# Side-chain swaps in a minibinder for mouse thioredoxin domain-containing protein 8

The target is thioredoxin domain-containing protein 8 from Mus musculus.

Target sequence: MVKRIKNMSELKELFSDAGNKLVVVEFSAKWCGPCKTIAPVFQAMSLKYQNVTFAQVDVDSSKELAEHCDITMLPTFQMFKYTQKVTPFSRLKRVLCCLRSGPKSKMIFECHGADAKQLEKKIQELM

Starting binder sequence: GRKELEKELEKNRKELFSALEEFYEKNPEEQKRAMSLKIALKNAKNREKQDKAYRKEHKEMVKDSKKIARKVEKVEKVKEELNQ

Here is the predicted structure of the unmutated complex.
């Protein structure tokens, strides 16, 4: 099941609910042809990989989220995993979710475009 | 009953995943196209025109994508019934 995420609060709740699961977030728009074409395929993946959390953000209705996540191309897929330790790595400049004290979800992969076969292969690798 | 729904769910899942594999085989290269958000926002009045042009150019992939959507709906419907 693909969750619709509208704002930062819902995104933070998504990461909290995901626990140790891989989180895959698609950024899309209703006018985006490639996005429309891959959407059913993305939904099919969510039914296939039930131990993975799938979410979608509409960049038109959630512009703040798209800007916060530095979205410049559509569709964009970002993948996150929970980290058990907060390290003093100041080299990681893009932190999508600094929700609270303690462990944080870290972006571990990002890709652009509607290459569904490559997307599924990466999900299998990282789940 | 519940047993019949569980069998139907498994059947619908197998059909969906088989169709997904067929989709990958039939549409390997057309999925790679990405759109620049910055450029698209500058041409907002042409967004609907661009979408229509994309769907016209990729008619078979759109058709195959709609087939996937219908099979997803069949799986989700049975899952919803099982959760009641």
């Amino acid at each position: 099941m693909v969750k619709r995420i509208k704002n930062m609060s819902e995104l933070k709740e998504l990461f909290s609910d995901a626990g140790n699961k891989l989180v895959v977030v698609e950024f899309s728009a209703k006018w985006c042809g490639p996005c429309k074409t891959i959407a059913p395929v993305f939904q099919a993946m969510s039914l296939k990989y039930q131990n993975v959390t799938f979410a979608q953000v509409d960049v038109d209705s959630s512009k703040e989220l798209a800007e916060h996540c530095d979205i410049t191309m559509l569709p964009t897929f970002q993948m996150f995993k929970y980290t058990q330790k907060v390290t003093p790595f100041s080299r990681l400049k893009r932190v999508l979710c600094c929700l609270r004290s303690g462990p944080k979800s870290k972006m571990i992969f990002e890709c652009h475009g509607a290459d569904a076969k490559q997307l599924e292969k990466k999900i299998q690798e990282l789940m | 009953g519940r047993k019949e729904l569980e069998k139907e769910l498994e059947k619908n899942r197998k059909e969906l995943f088989s169709a997904l594999e067929e989709f990958y085989e039939k549409n390997p290269e057309e999925q790679k196209r990405a759109m620049s958000l910055k450029i698209a926002l500058k041409n907002a009045k042409n967004r609907e025109k661009q979408d229509k042009a994309y769907r016209k150019e990729h008619k078979e992939m759109v058709k195959d994508s709609k087939k996937i959507a219908r099979k997803v709906e069949k799986v989700e419907k049975v899952k919803e019934e099982l959760n009641q």

All structures and outcomes here are predictions from a computational model, and none was measured in an experiment.

## 1. L16W

Swapping the binder's L16 for tryptophan was predicted to be severely damaging relative to the starting design. The leucine, in the first helix, had rested against the target's A44 and L47, and the mutant could not be placed reliably on the target. A rigid indole is much larger than a leucine side chain, so it probably did not fit this nonpolar patch.

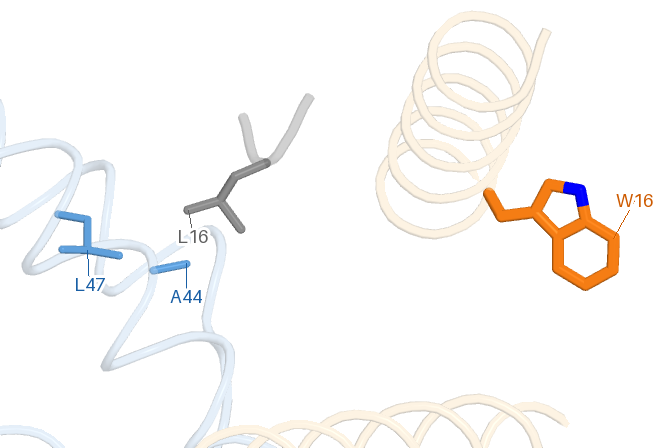
L16W laid onto the earlier design's pose near target A44 and L47, with the old side chain gray, the new one orange and target residues blue. In every panel, a dashed line is a polar contact in that particular model; the discussion ignores those that don't recur across predictions.

## 2. F17Y + F23L + Y24R + R47M

This mutant ranked far worse than the incumbent, which was still the starting design. In the first helix, F17 had touched target L47 and K48, F23 had covered V41, and Y24 had lain along A116, K117 and E120, hydrogen-bonding to the glutamate. In the third helix, R47 had leaned on target W31 and formed a salt bridge with D60.

Methionine cannot make that bridge, and arginine at 24 may have been unwelcome beside target K117. With no dependable pose and simultaneous swaps, neither idea could be confirmed.

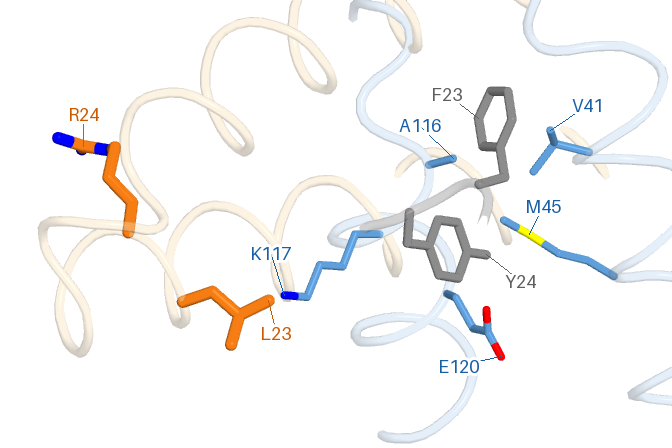
Y24R and F23L overlaid on the earlier pose, with target V41, M45, A116, K117 and E120.

## 3. A40W + R47F + V75F + E76L

A large predicted loss followed these swaps, and the binder's position became uncertain. Its A40, in the second helix, and R47 had both contacted target W31, while V75 and E76 in the fourth helix had met target L47. The new aromatic rings may have crowded these sites, and the charge facing target D60 was gone. Extra hydrophobic surface is useful only where it fits.

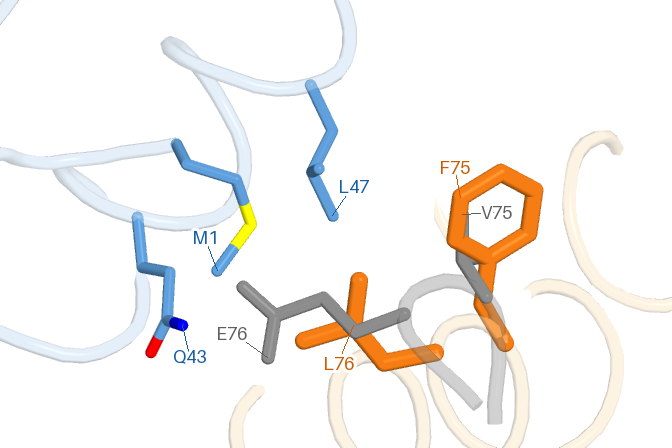
E76L and V75F beside target M1, Q43 and L47.

## 4. A34E + M35F + V62F + V72T

The mutant was far inferior by the score, with no trustworthy arrangement of the complex. In the incumbent's loop, A34 had sat against target M73 and H112. M35 had nestled among target W31, C32 and P34, its backbone hydrogen-bonded to that of L74. In the fourth helix, V62 had grazed target T37, and V72 had met Q43, A44 and L47.

A charge in place of alanine and a stiff ring in place of methionine could have disturbed the closely fitted loop, although the helix swaps may also have contributed.

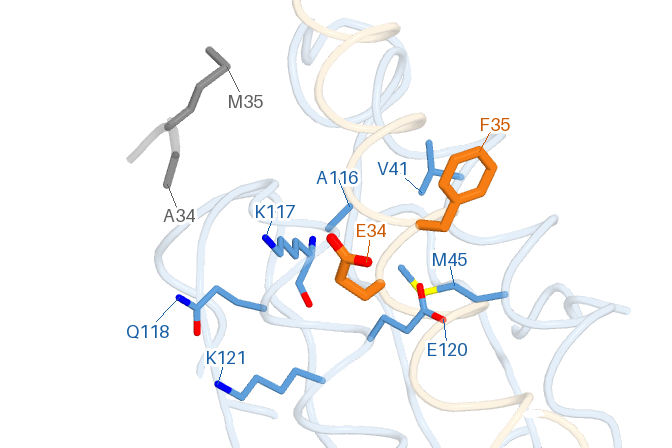
M35F and A34E superimposed on the earlier pose, with target V41, M45, A116, K117, Q118, E120 and K121 drawn.

## 5. R13N + A69Q + E76S

Together these swaps were predicted to weaken binding. The binder's R13, in the first helix, had hydrogen-bonded to the backbone of target L47, whereas the shorter asparagine found no lasting partner. In the fourth helix, Q69 kept alanine's contact with target P40, but S76 only brushed M1 and L47.

Elsewhere, binder K79 settled against target L47, and binder Q31 lost its packing with D115. Shortening the side chains around target L47 plausibly explains the loss, though no swap was isolated.

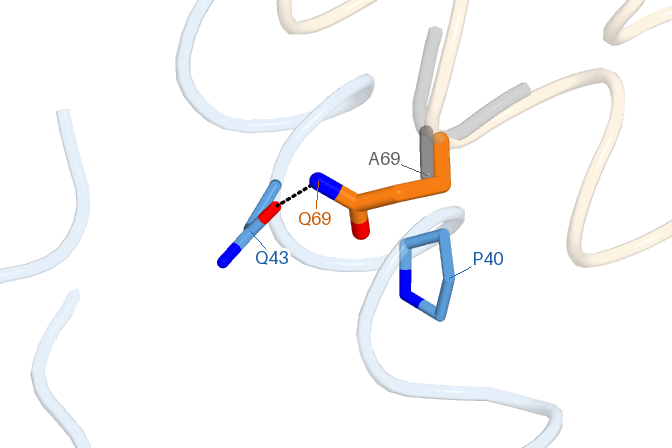
A69Q next to target P40 and Q43.

## 6. R47I

On its own, R47I was predicted to be highly damaging and left the binding pose unresolved. Arginine had done double duty, laying its side chain against target W31 while pairing its charged tip with D60. Isoleucine is shorter, branched and neutral, so it probably served neither role well. Losing this arginine may also have been enough to undermine mutants 2 and 3.

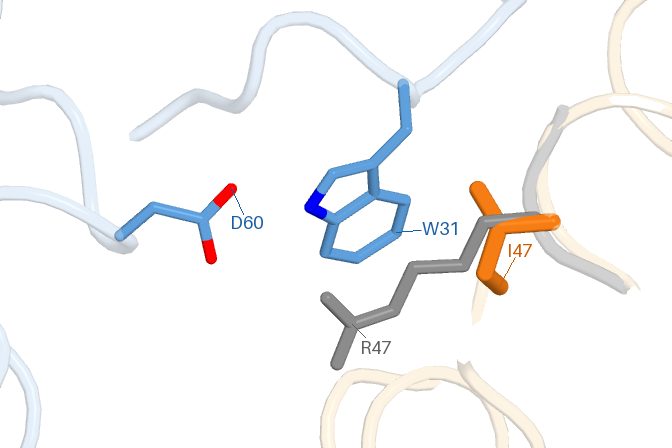
R47I with target W31 and D60.

## 7. K79V

K79V was predicted to be tolerated, ranking about level with the incumbent, and was not kept. The lysine, late in the binder's fourth helix, had only skimmed target L47 and Q50, and valine made no persistent contact. This position apparently contributed little.

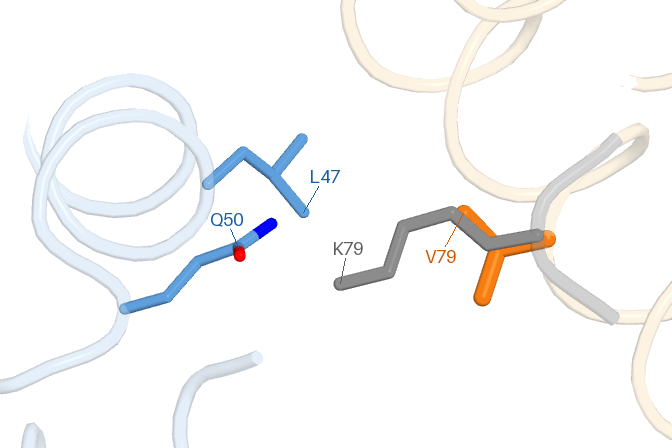
K79V near target L47 and Q50.

## 8. F17E + Y24H + Y54H + A69M

This combination ranked much worse, and the model could not settle on a pose. Glutamate put a charge where binder F17 had covered target L47 and K48. Histidines offered smaller, more polar rings where Y24 had met target A116, K117 and E120, and where Y54, in the third helix, had met G33 and P34. Methionine added bulk where A69 had faced target P40. Loss of nonpolar packing is a reasonable explanation, but it cannot be assigned to one site.

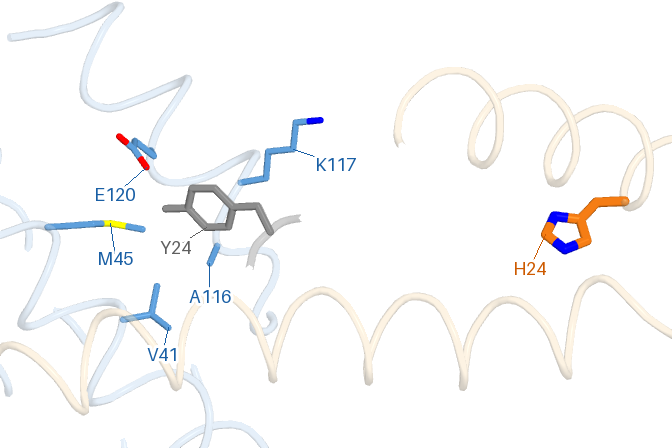
Y24H placed on the earlier pose among target V41, M45, A116, K117 and E120.

## 9. Q31P

Q31P was predicted to be advantageous, and the mutant became the incumbent. The binder's loop glutamine had contacted target A114, D115 and A116 and hydrogen-bonded to their backbone. Proline simply rested against D115.

The contacts do not explain the gain, since hydrogen bonds disappeared. Proline restricts backbone rotation, so it may have held the loop in a shape that suited the target.

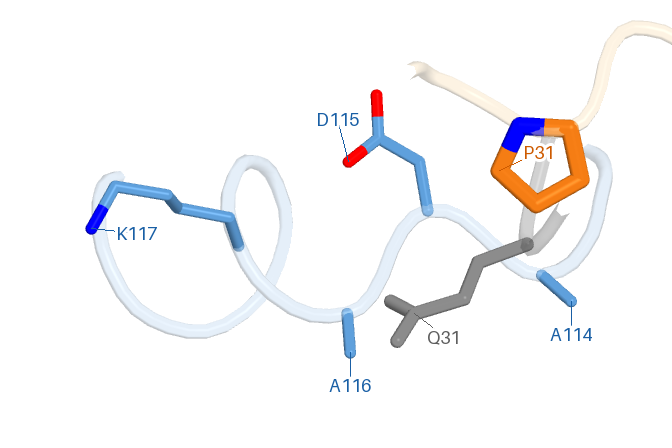
Q31P beside target A114, D115, A116 and K117.

## 10. K32L

Against the Q31P incumbent, K32L ranked about the same and was set aside. In that design, the binder's loop lysine had no consistent partner, and leucine made only glancing contact with target P34, G113 and A114. It probably buried too little surface to matter.

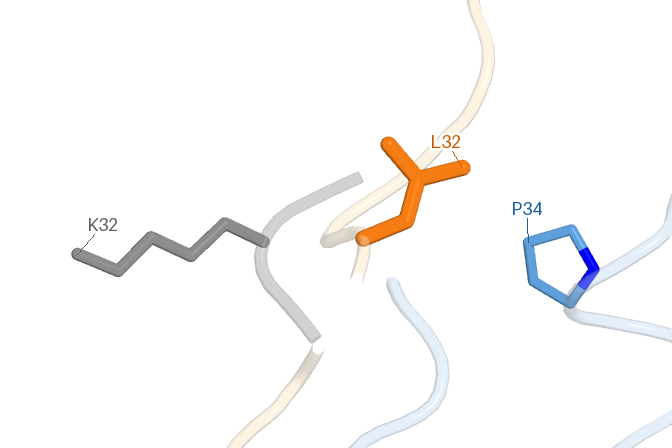
K32L near target P34.

## 11. E21D + F23Y + Y24L + P28A

These swaps were predicted to strengthen binding, and all were carried forward. In the binder's first helix, D21 preserved the salt bridge to target K48, though it remained near the like-charged E120. Y23 stayed against target V41. L24 retained the packing along A116, K117 and E120 but gave up tyrosine's hydrogen bond.

In the loop, A28 lightly touched target K117, where proline had made no stable contact, while binder L37 lost contact with target V59. These changes do not clearly account for the gain, but they suggest that position 24 could manage on nonpolar packing alone.

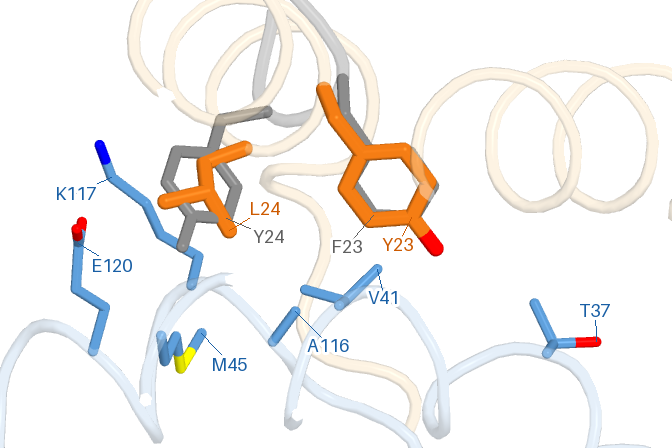
Y24L and F23Y with target T37, V41, M45, A116, K117 and E120.

## 12. A40M + L41R + D51E

This mutant was superior by the score and took over as the incumbent, with all its swaps retained. In the binder's second helix, L41 had scarcely reached target W31 and D60. Arginine there formed a salt bridge with D60, hydrogen-bonded to the backbone of V59 and lay against K63.

M40 maintained contact with target W31, and binder L37 regained V59. In the third helix, E51 kept the salt bridge to target K36 but lost the accompanying packing. The new arginine interactions are the most visible explanation for the gain, although L41R was never tested alone.

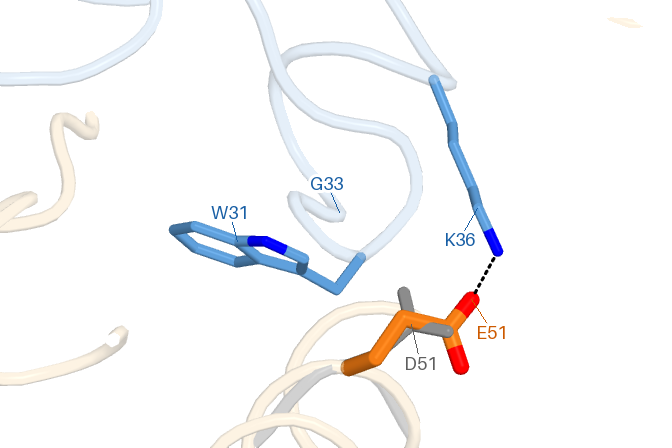
D51E with target W31, G33 and K36.

## 13. R13K + L16A + L37P + R41K

The result was a predicted loss against the new incumbent. Binder L37, in the second helix, had fitted among target W31, V59, I71, T72 and L74, with a backbone hydrogen bond to T72. Proline, which has no backbone NH to donate, kept only the packing with T72.

K41 held none of arginine's interactions, K13 traded the hydrogen bond to target L47 for a faint contact with Q50, and A16 no longer reached A44 or L47. New packing by binder L20, Y23 and E51 evidently did not compensate. Lysine preserves arginine's charge, but not its reach or hydrogen-bonding geometry.

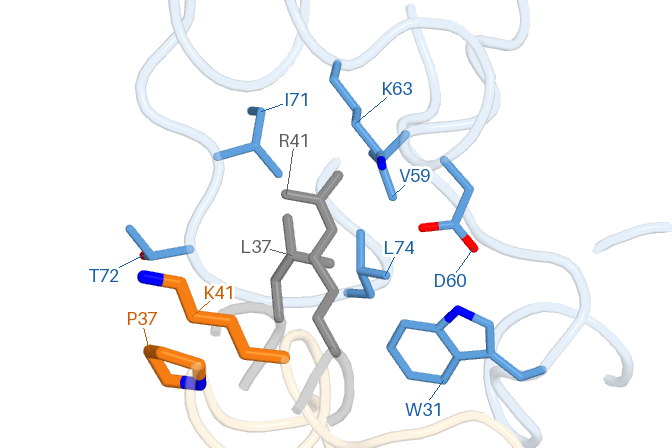
L37P and R41K amid target W31, V59, D60, K63, I71, T72 and L74.

## 14. S36D

S36D was predicted to be neutral, so the incumbent stayed. The binder's loop serine had just brushed target T72, and aspartate lay against M73 instead. Methionine offers a carboxylate no complementary charge, which may be why the new contact brought no benefit.

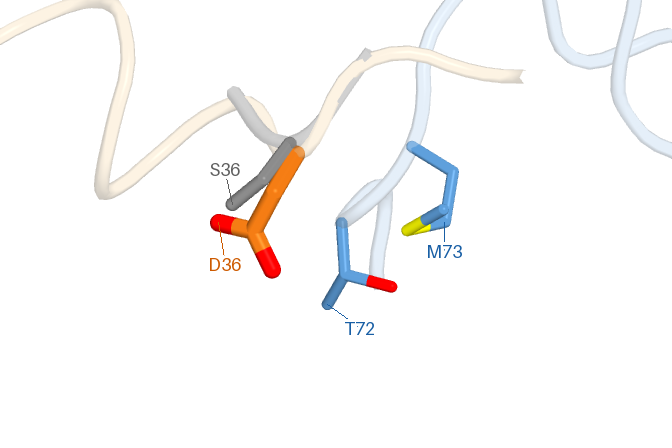
S36D beside target T72 and M73.

## 15. Y23M + R47L + A69M + E76D

These swaps were predicted to weaken binding greatly, and no credible pose emerged. Binder Y23 had contacted target V41, A69 had faced P40, and E76 had only grazed L47. Binder R47 still leaned on target W31, although it no longer bridged to D60.

Every mutant that replaced this arginine ranked far worse, hinting that its fit against W31 mattered beyond the salt bridge. The other swaps here leave that uncertain.

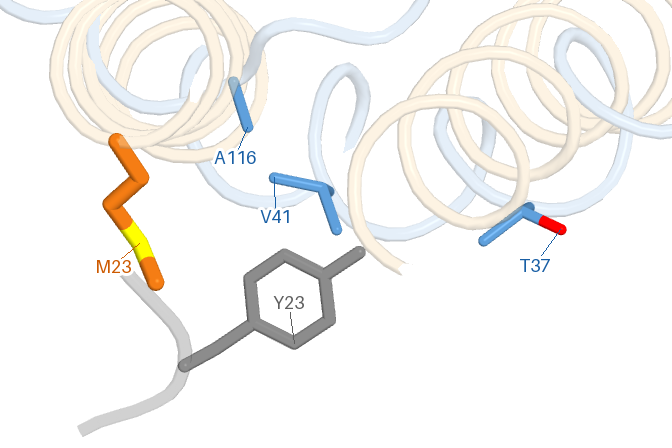
Y23M overlaid on the earlier pose near target T37, V41 and A116.

## 16. Y54R + M61Q + E76K

The mutant ranked far worse than the incumbent. Binder R54 still touched target G33 and P34 and added a hydrogen bond to T37. In the fourth helix, Q61 kept methionine's contact with T37, K76 reached target M1 and hydrogen-bonded to Q43, and I68 gained contact with V41. However, binder E51 lost its salt bridge to target K36.

The contacts alone hardly explain so large a loss. Polar side chains may have covered the target's G33 to T37 stretch less well, and added positive charge near K36 may have been unfavorable.

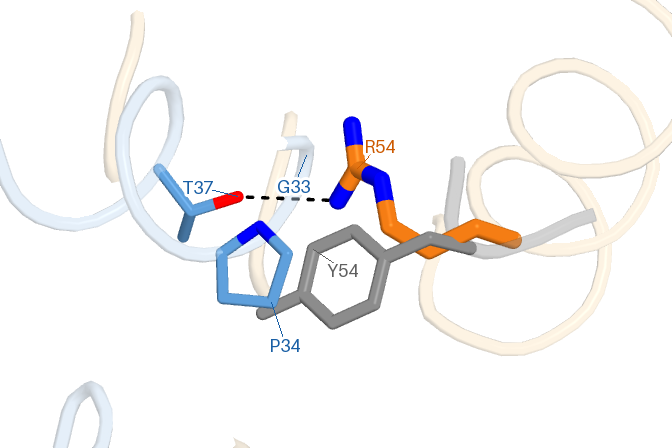
Y54R with target G33, P34 and T37.

## The final design

Mutant 12 was the overall best, carrying E21D + F23Y + Y24L + P28A + Q31P + A40M + L41R + D51E. It ranked far better than the starting design, with a confidently predicted interface.

Final binder sequence: GRKELEKELEKNRKELFSALDEYLEKNAEEPKRAMSLKIMRKNAKNREKQEKAYRKEHKEMVKDSKKIARKVEKVEKVKEELNQ

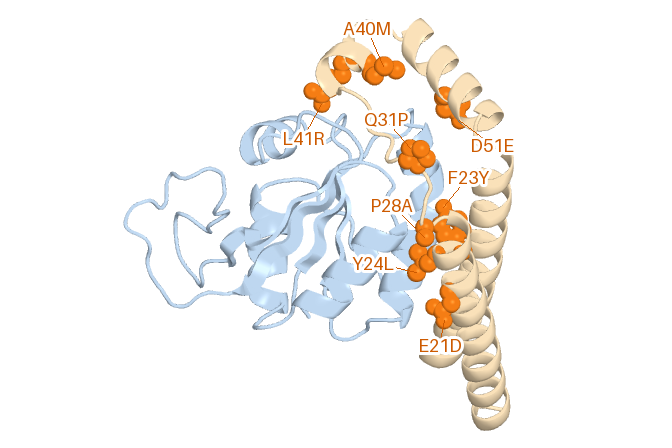
The whole final complex, with the target pale blue, the binder pale orange and side chains that differ from the start as orange spheres.

## What this target wants from a binder

Around target W31, the predictions favor flexible methionines at binder positions 35 and 40, leucine at 37 and arginine at 47, with the backbones of 35 and 37 bonded to target L74 and T72. They also favor arginine at 41 facing target D60, and proline at 31 in the loop. The best design keeps a small alanine at 34.

Along the target helix from P34 to K48, the favored binder surface is largely nonpolar: L16, F17, L20, Y23, Y54, M61, I68, A69, V72 and V75. Binder L24 covers the target's A116 region, and R13 reaches the backbone of L47. Acidic side chains at binder 21, 25 and 51 pair with target K48, K117 and K36, respectively.

The clearest predicted penalties came from tryptophan at binder 16 and isoleucine at 47, each tested alone. Combined swaps argue more tentatively against bulky rings at 35 and 40, proline at 37, lysine at 13 or 41, and more polar side chains at 17, 24, 54 or 61. The swaps tried at 32, 36 and 79 made little predicted difference.